Student: What is the target, and where does the binder sit?

Tutor: The target is holo-[acyl-carrier-protein] synthase from Bacillales. The binder, a nanobody, sits on loops and adjoining helices and strands that mix acidic and hydrophobic side chains. All structures and outcomes here are computed predictions, plausible but unconfirmed by measurement.

Student: The target sequence is: MIVGIGIDLVEMQRIKEMIEKQPKFLDRILTENEMTVFHSLSKKRQVEFLAGRFAAKEACSKAFGTGIGKEISFQDIEILNDEKGKPILKVDFPYIAHISITHTEHYAAAQVVFEEIR

The starting nanobody, numbered sequentially rather than by an antibody scheme, is: QVQLVESGGGMVQPGGSLRLSCAASGFTFHNYSMSWVRRAPGKGPEWVSTIYSILNRKRYADSVKGRFTISRDNAKNTLYLQMNSLKPEDTALYYCTAEEGPARRPNGIEKVYWGQGTQVTVSS

This is the structural model for those sequences.
Amino acid sequence: MIVGIGIDLVEMQRIKEMIEKQPKFLDRILTENEMTVFHSLSKKRQVEFLAGRFAAKEACSKAFGTGIGKEISFQDIEILNDEKGKPILKVDFPYIAHISITHTEHYAAAQVVFEEIR
Amino acid sequence: QVQLVESGGGMVQPGGSLRLSCAASGFTFHNYSMSWVRRAPGKGPEWVSTIYSILNRKRYADSVKGRFTISRDNAKNTLYLQMNSLKPEDTALYYCTAEEGPARRPNGIEKVYWGQGTQVTVSS
């Protein structure tokens, strides 16, 4: 049974500006493991990665019904790819998480669905 | 140094109630899932209940649903288990455990901390 769904869309230009002008927010958005991946990427792919993770974490919080804030922070949510490149969402929550991330030149989008563990 | 100290165990008659506490120190309490696990004499460990770090979501073993209530107080770094309608089969050593949320584990390493346990005995 589906218990929550969230979607988010973010502008790539906003993410470019964040990387350049607000590096402290990078540390607030990405986990330590995600930051390791981020720093291994080219500058172009860094923007895509951060945009995708930001959209995914916002979508995740919408699926909870709370948004990012006092109850759930960006650091409570981790998205890393498996060996086939599929994004896997990890959160301390007793549901099965399904996630998809995509981007264009100008936008990143993510969708998160939570399903009851059977 | 991580410490989990359980208290509140004791002897009680069938149908009675007990409230267990687990005082935690040495880690950022609100980032951890907290669980109760029990071990009856001559048996392996049995999961009882978990309270998750996100939104205080709770899960219970079928054997205790409706009788036990898990809760936490993040300001006091304390985990609780309210046990009502106790039965002889609830007799066990009850352990408090702590595990950091999967997003906060460096390199995905799982580490579960255990307390020493508090004895609950349900008998006439």

What does S to D at position 33 of the binder do?

Tutor: S33, in CDR1, hydrogen-bonds to target D92. The variant ranks far lower and has no reliable pose. Placing one carboxylate beside another probably causes repulsion.

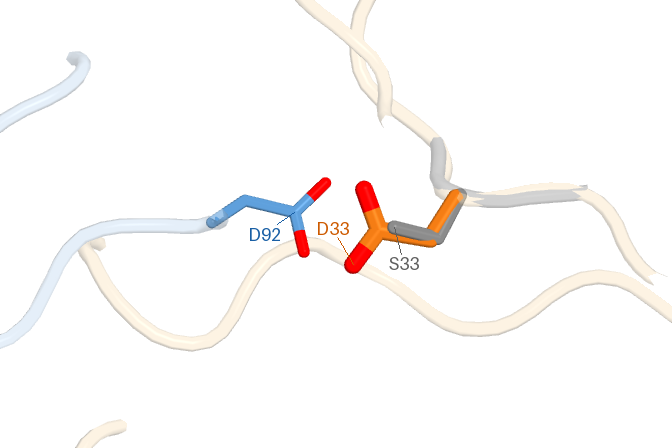
S to D at position 33, overlaid on the earlier pose near target D92, with the old side chain gray, the new orange and target residues blue. Only one of the repeated predictions is pictured each time, with dashes for its possible hydrogen bonds; the text goes by what most predictions agree on, which may be fewer bonds.

Student: And A to N at position 103?

Tutor: A103, in CDR3, rests against target D76, I77 and E78. The predicted loss is large, and the binder's placement becomes uncertain. Asparagine's larger, polar side chain may not fit where the methyl group sits.

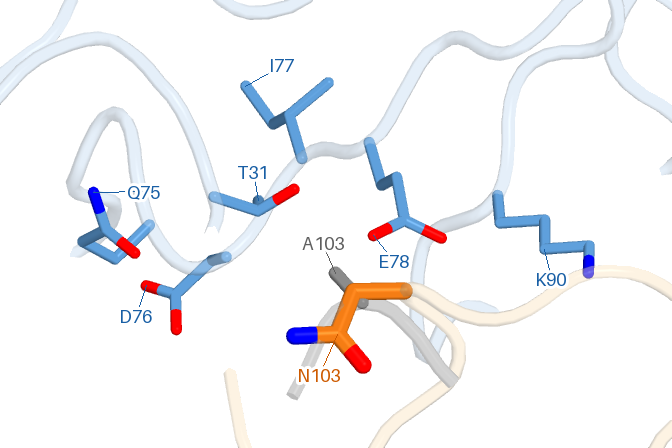
A to N at position 103, overlaid on the earlier pose near target D76, I77 and E78.

Student: What about Y to H at position 52?

Tutor: Y52, in CDR2, lies against target D92 and P94. This variant is far inferior by the score, with no dependable pose. Tyrosine's broad ring probably covers the proline better than the smaller, more polar imidazole.

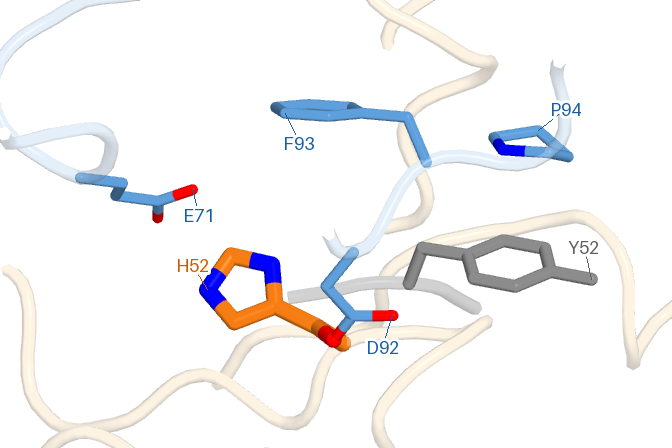
Y to H at position 52, near target D92, F93 and P94.

Student: What comes of S to T at position 53?

Tutor: S53, in CDR2, hydrogen-bonds to target D92 through both backbone and side chain. The replacement ranks higher and becomes the running best. T53 keeps both bonds and also presses against D92. Binder I54 gains a backbone-to-backbone hydrogen bond with D92 and contact with target F64, while binder L55 loses target F64 and E71. The added methyl may settle the loop while preserving the hydroxyl.

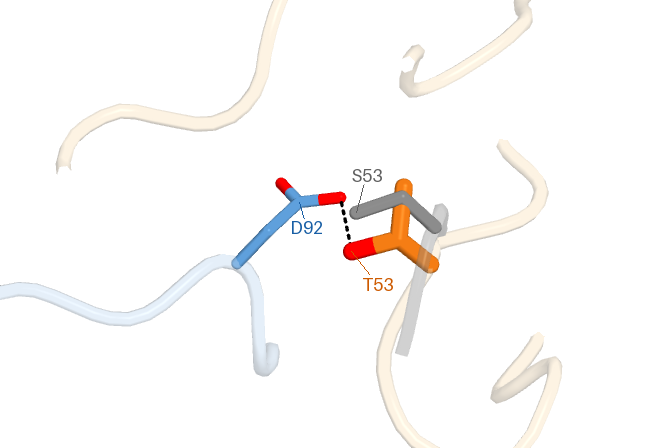
S to T at position 53, beside target D92.

Student: How does H to R at position 30 fare?

Tutor: H30, in CDR1, has no consistent contact with the target. This step is a predicted gain and is carried forward. R30 only grazes target K70 and E71. Attraction to the glutamate is possible, but such faint contacts do not explain the result.

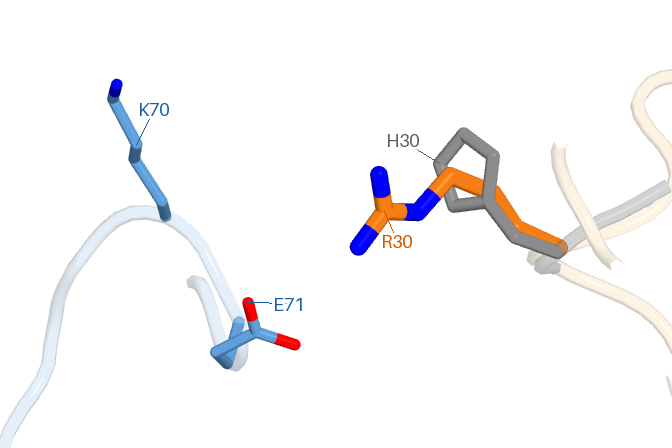
H to R at position 30, near target K70 and E71.

Student: And R to H at position 105?

Tutor: R105, in CDR3, hydrogen-bonds through its backbone to target N33. The variant ranks far lower and cannot be placed confidently. Histidine has the same backbone, so that contact leaves the loss unexplained; arginine's charge or its influence on loop shape may matter.

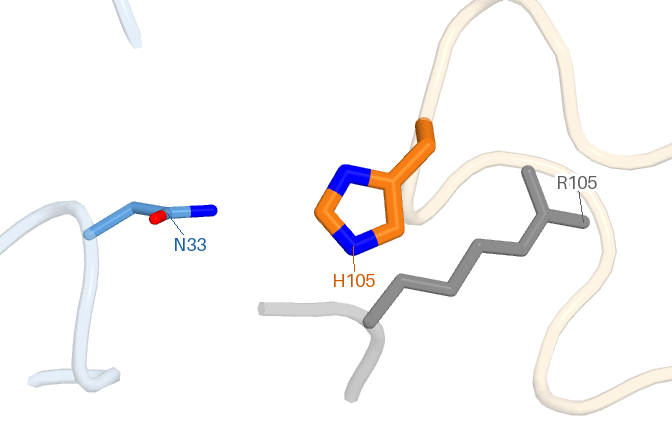
R to H at position 105, overlaid on the earlier pose near target N33.

Student: What happens with Y to K at position 52?

Tutor: Y52 still leans on target D92 and P94. A large predicted loss follows, with no trustworthy pose. Lysine could in principle pair with the aspartate, but that apparently cannot substitute for the ring's packing.

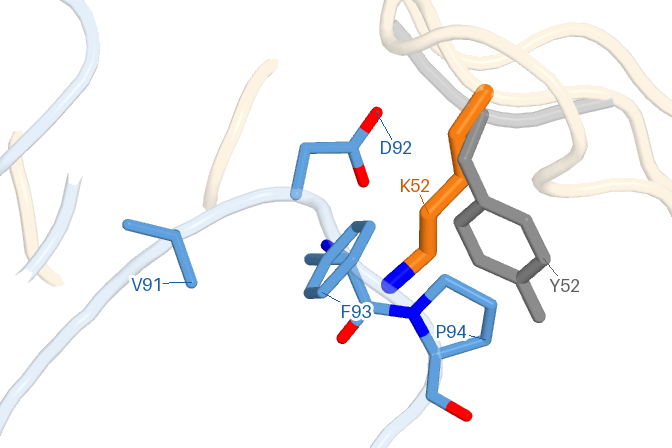
Y to K at position 52, overlaid on the earlier pose near target D92 and P94.

Student: What about S to Y at position 33?

Tutor: In the running best, S33 only brushes target D92. The replacement is far inferior by the score, and its pose is uncertain. There is probably too little room for a ring.

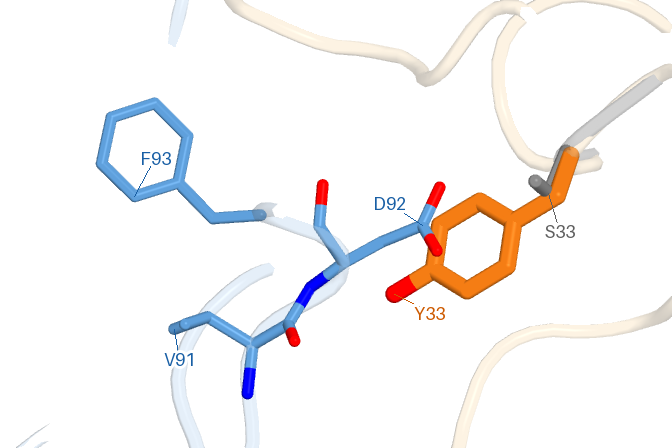
S to Y at position 33, overlaid on the earlier pose near target V91, D92 and F93.

Student: And S to D at position 33, now with T53 and R30 in the binder?

Tutor: S33 has that same faint contact with target D92. Again the variant ranks far lower, without a reliable pose. Even a lightly touching position can be restrictive, here apparently against both negative charge and bulk.

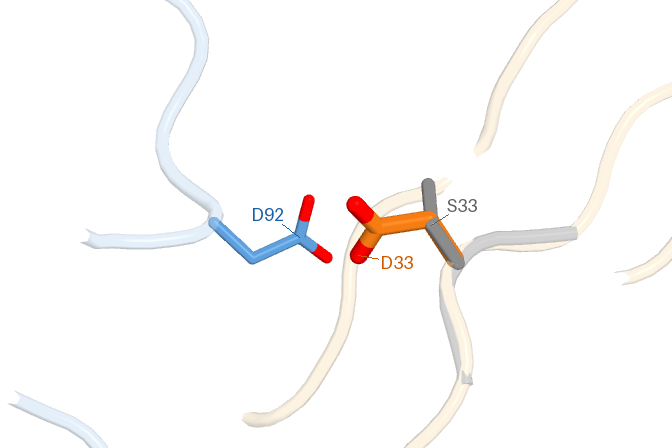
S to D at position 33, overlaid on the earlier pose beside target D92.

Student: What does I to V at position 54 do?

Tutor: I54, in CDR2, nestles against target F64, I72, D92 and F93, and bonds to D92's backbone. The predicted loss is large. Yet V54 keeps all of these and adds target V91, while binder L55 reaches target E71. The contacts do not explain the drop, though the shorter valine may fill this hydrophobic patch less snugly.

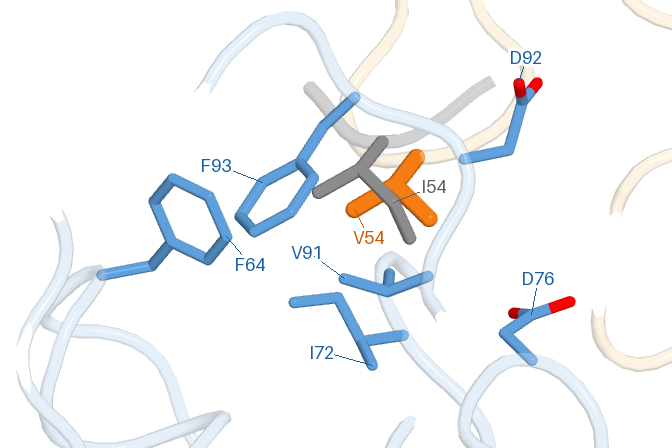
I to V at position 54, among target F64, I72, V91, D92 and F93.

Student: And R to A at position 57?

Tutor: R57, in CDR2, lies along target F93, P94 and Y95. The variant ranks far higher and becomes the running best. A57 retains F93 and P94 but gives up Y95. A methyl group probably suits this nonpolar surface without the cost of confining a long, charged side chain.

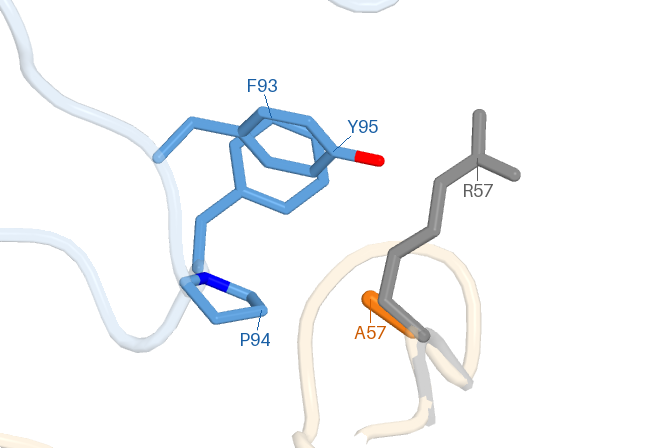
R to A at position 57, near target F93, P94 and Y95.

Student: What about Y to R at position 52 together with I to Y at position 54?

Tutor: Y52 touches target D92 and P94, and I54 meets target F64, I72, D92 and F93. The pair is far inferior by the score, with no dependable placement. Losing the ring at 52 or crowding at 54 could be responsible; this step cannot separate them.

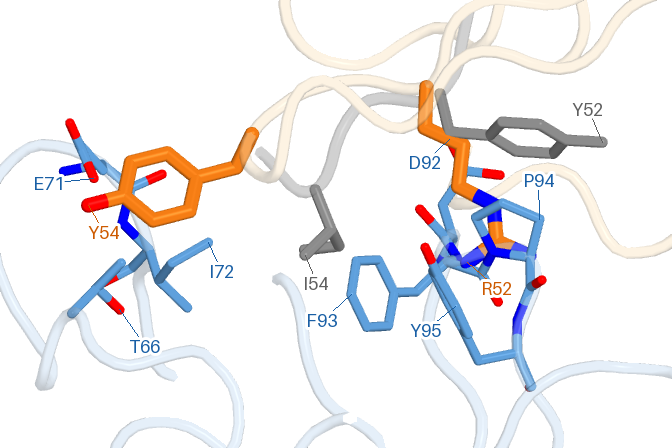
Y to R at position 52 and I to Y at position 54, overlaid on the earlier pose near target I72, D92, F93 and P94.

Student: How does L to H at position 55 fare?

Tutor: In the running best, CDR2's L55 contacts target F64 and F93. The replacement ranks far lower. H55 keeps only F93, and two hydrogen bonds disappear: binder R59 to target P94's backbone, and binder R105's backbone to target N33. The phenylalanines probably favor leucine over a polar ring.

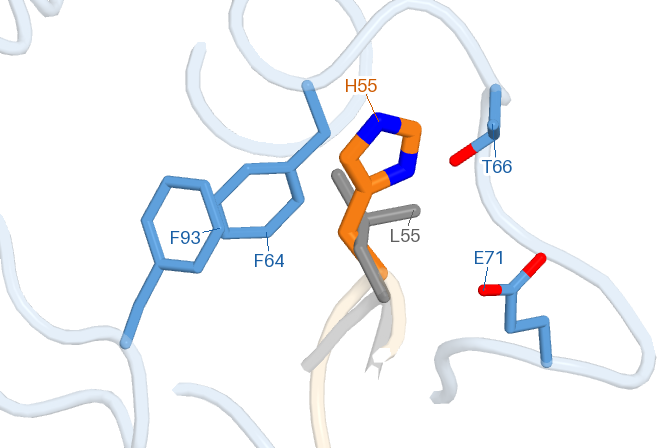
L to H at position 55, near target F64 and F93.

Student: And G to A at position 101 with P to L at position 106?

Tutor: Both are in CDR3, where G101 skims target D92 and P106 rests on target E32. The pair is superior by the score and is carried forward. A101 sits against D92 and L106 keeps E32, while binder R104 loses its hydrogen bond to target S73. Added packing or altered loop flexibility may help, but neither replacement can be credited alone.

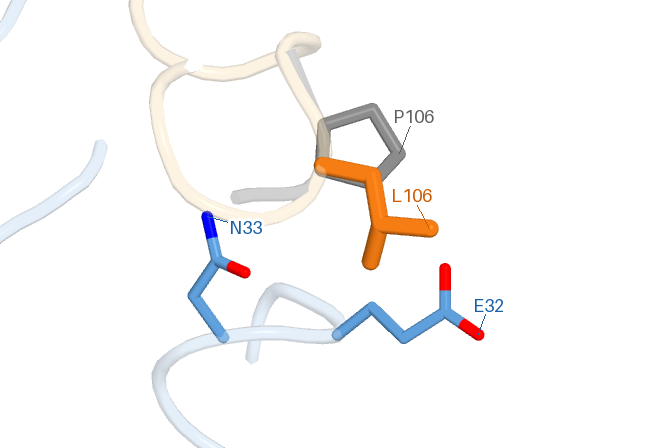
P to L at position 106, near target E32 and N33.

Student: What about Y to H at position 52 with A to Y at position 103?

Tutor: Y52 contacts target D92 and P94, and A103 contacts target D76, I77 and E78. Together the replacements bring a large predicted loss. H52 keeps its partners and hydrogen-bonds to D92; Y103 trades I77 for target Q75 and hydrogen-bonds to D76. Binder I54 and L55 gain target D76 and I72 respectively, while binder N107 loses its backbone bond to target N33. The new bonds may not repay a poorer fit, although the blame cannot be divided here.

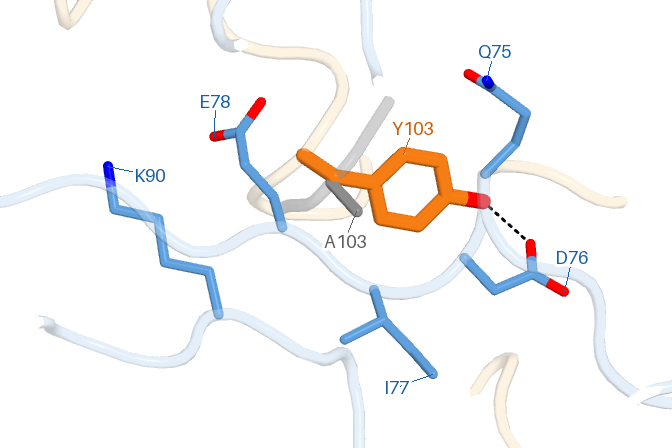
A to Y at position 103, near target Q75, D76, I77 and E78.

Student: Which design is best overall?

Tutor: The one carrying R30, T53, A57, A101 and L106. It ranks far higher than the start, with a confidently predicted interface.

Its sequence is: QVQLVESGGGMVQPGGSLRLSCAASGFTFRNYSMSWVRRAPGKGPEWVSTIYTILNAKRYADSVKGRFTISRDNAKNTLYLQMNSLKPEDTALYYCTAEEAPARRLNGIEKVYWGQGTQVTVSS

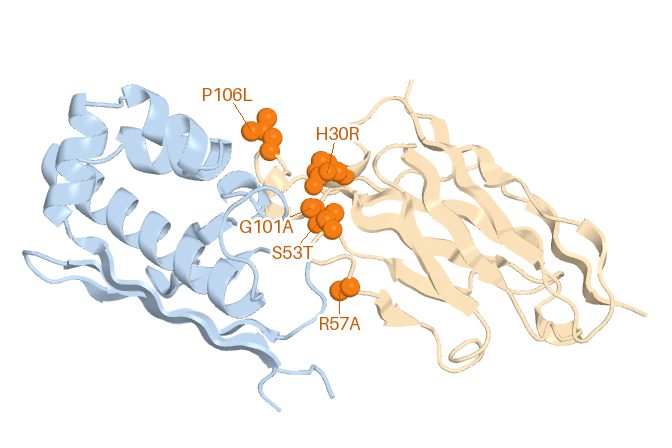
The final complex, with the target pale blue, the binder pale orange and side chains that differ from the start as orange spheres.

Student: So what does this target want from a binder?

Tutor: The predictions favor a CDR2 fitted around target D92, F93 and P94: tyrosine at 52, hydrogen-bonding threonine at 53, hydrophobic isoleucine and leucine at 54 and 55 reaching target F64, and a small alanine at 57. In CDR3 they favor alanine at 103, arginine at 105, and A101 with L106 as a pair. Binder R104 forms a modelled salt bridge with target D76, though no replacement tests it. In CDR1 they prefer arginine to histidine at 30, and serine at 33.

They disfavor acid or bulk at 33, losing the tyrosine at 52, shortening 54, histidine at 55 or 105, and probably enlarging 103. Fit appears to matter more here than extra hydrogen bonds.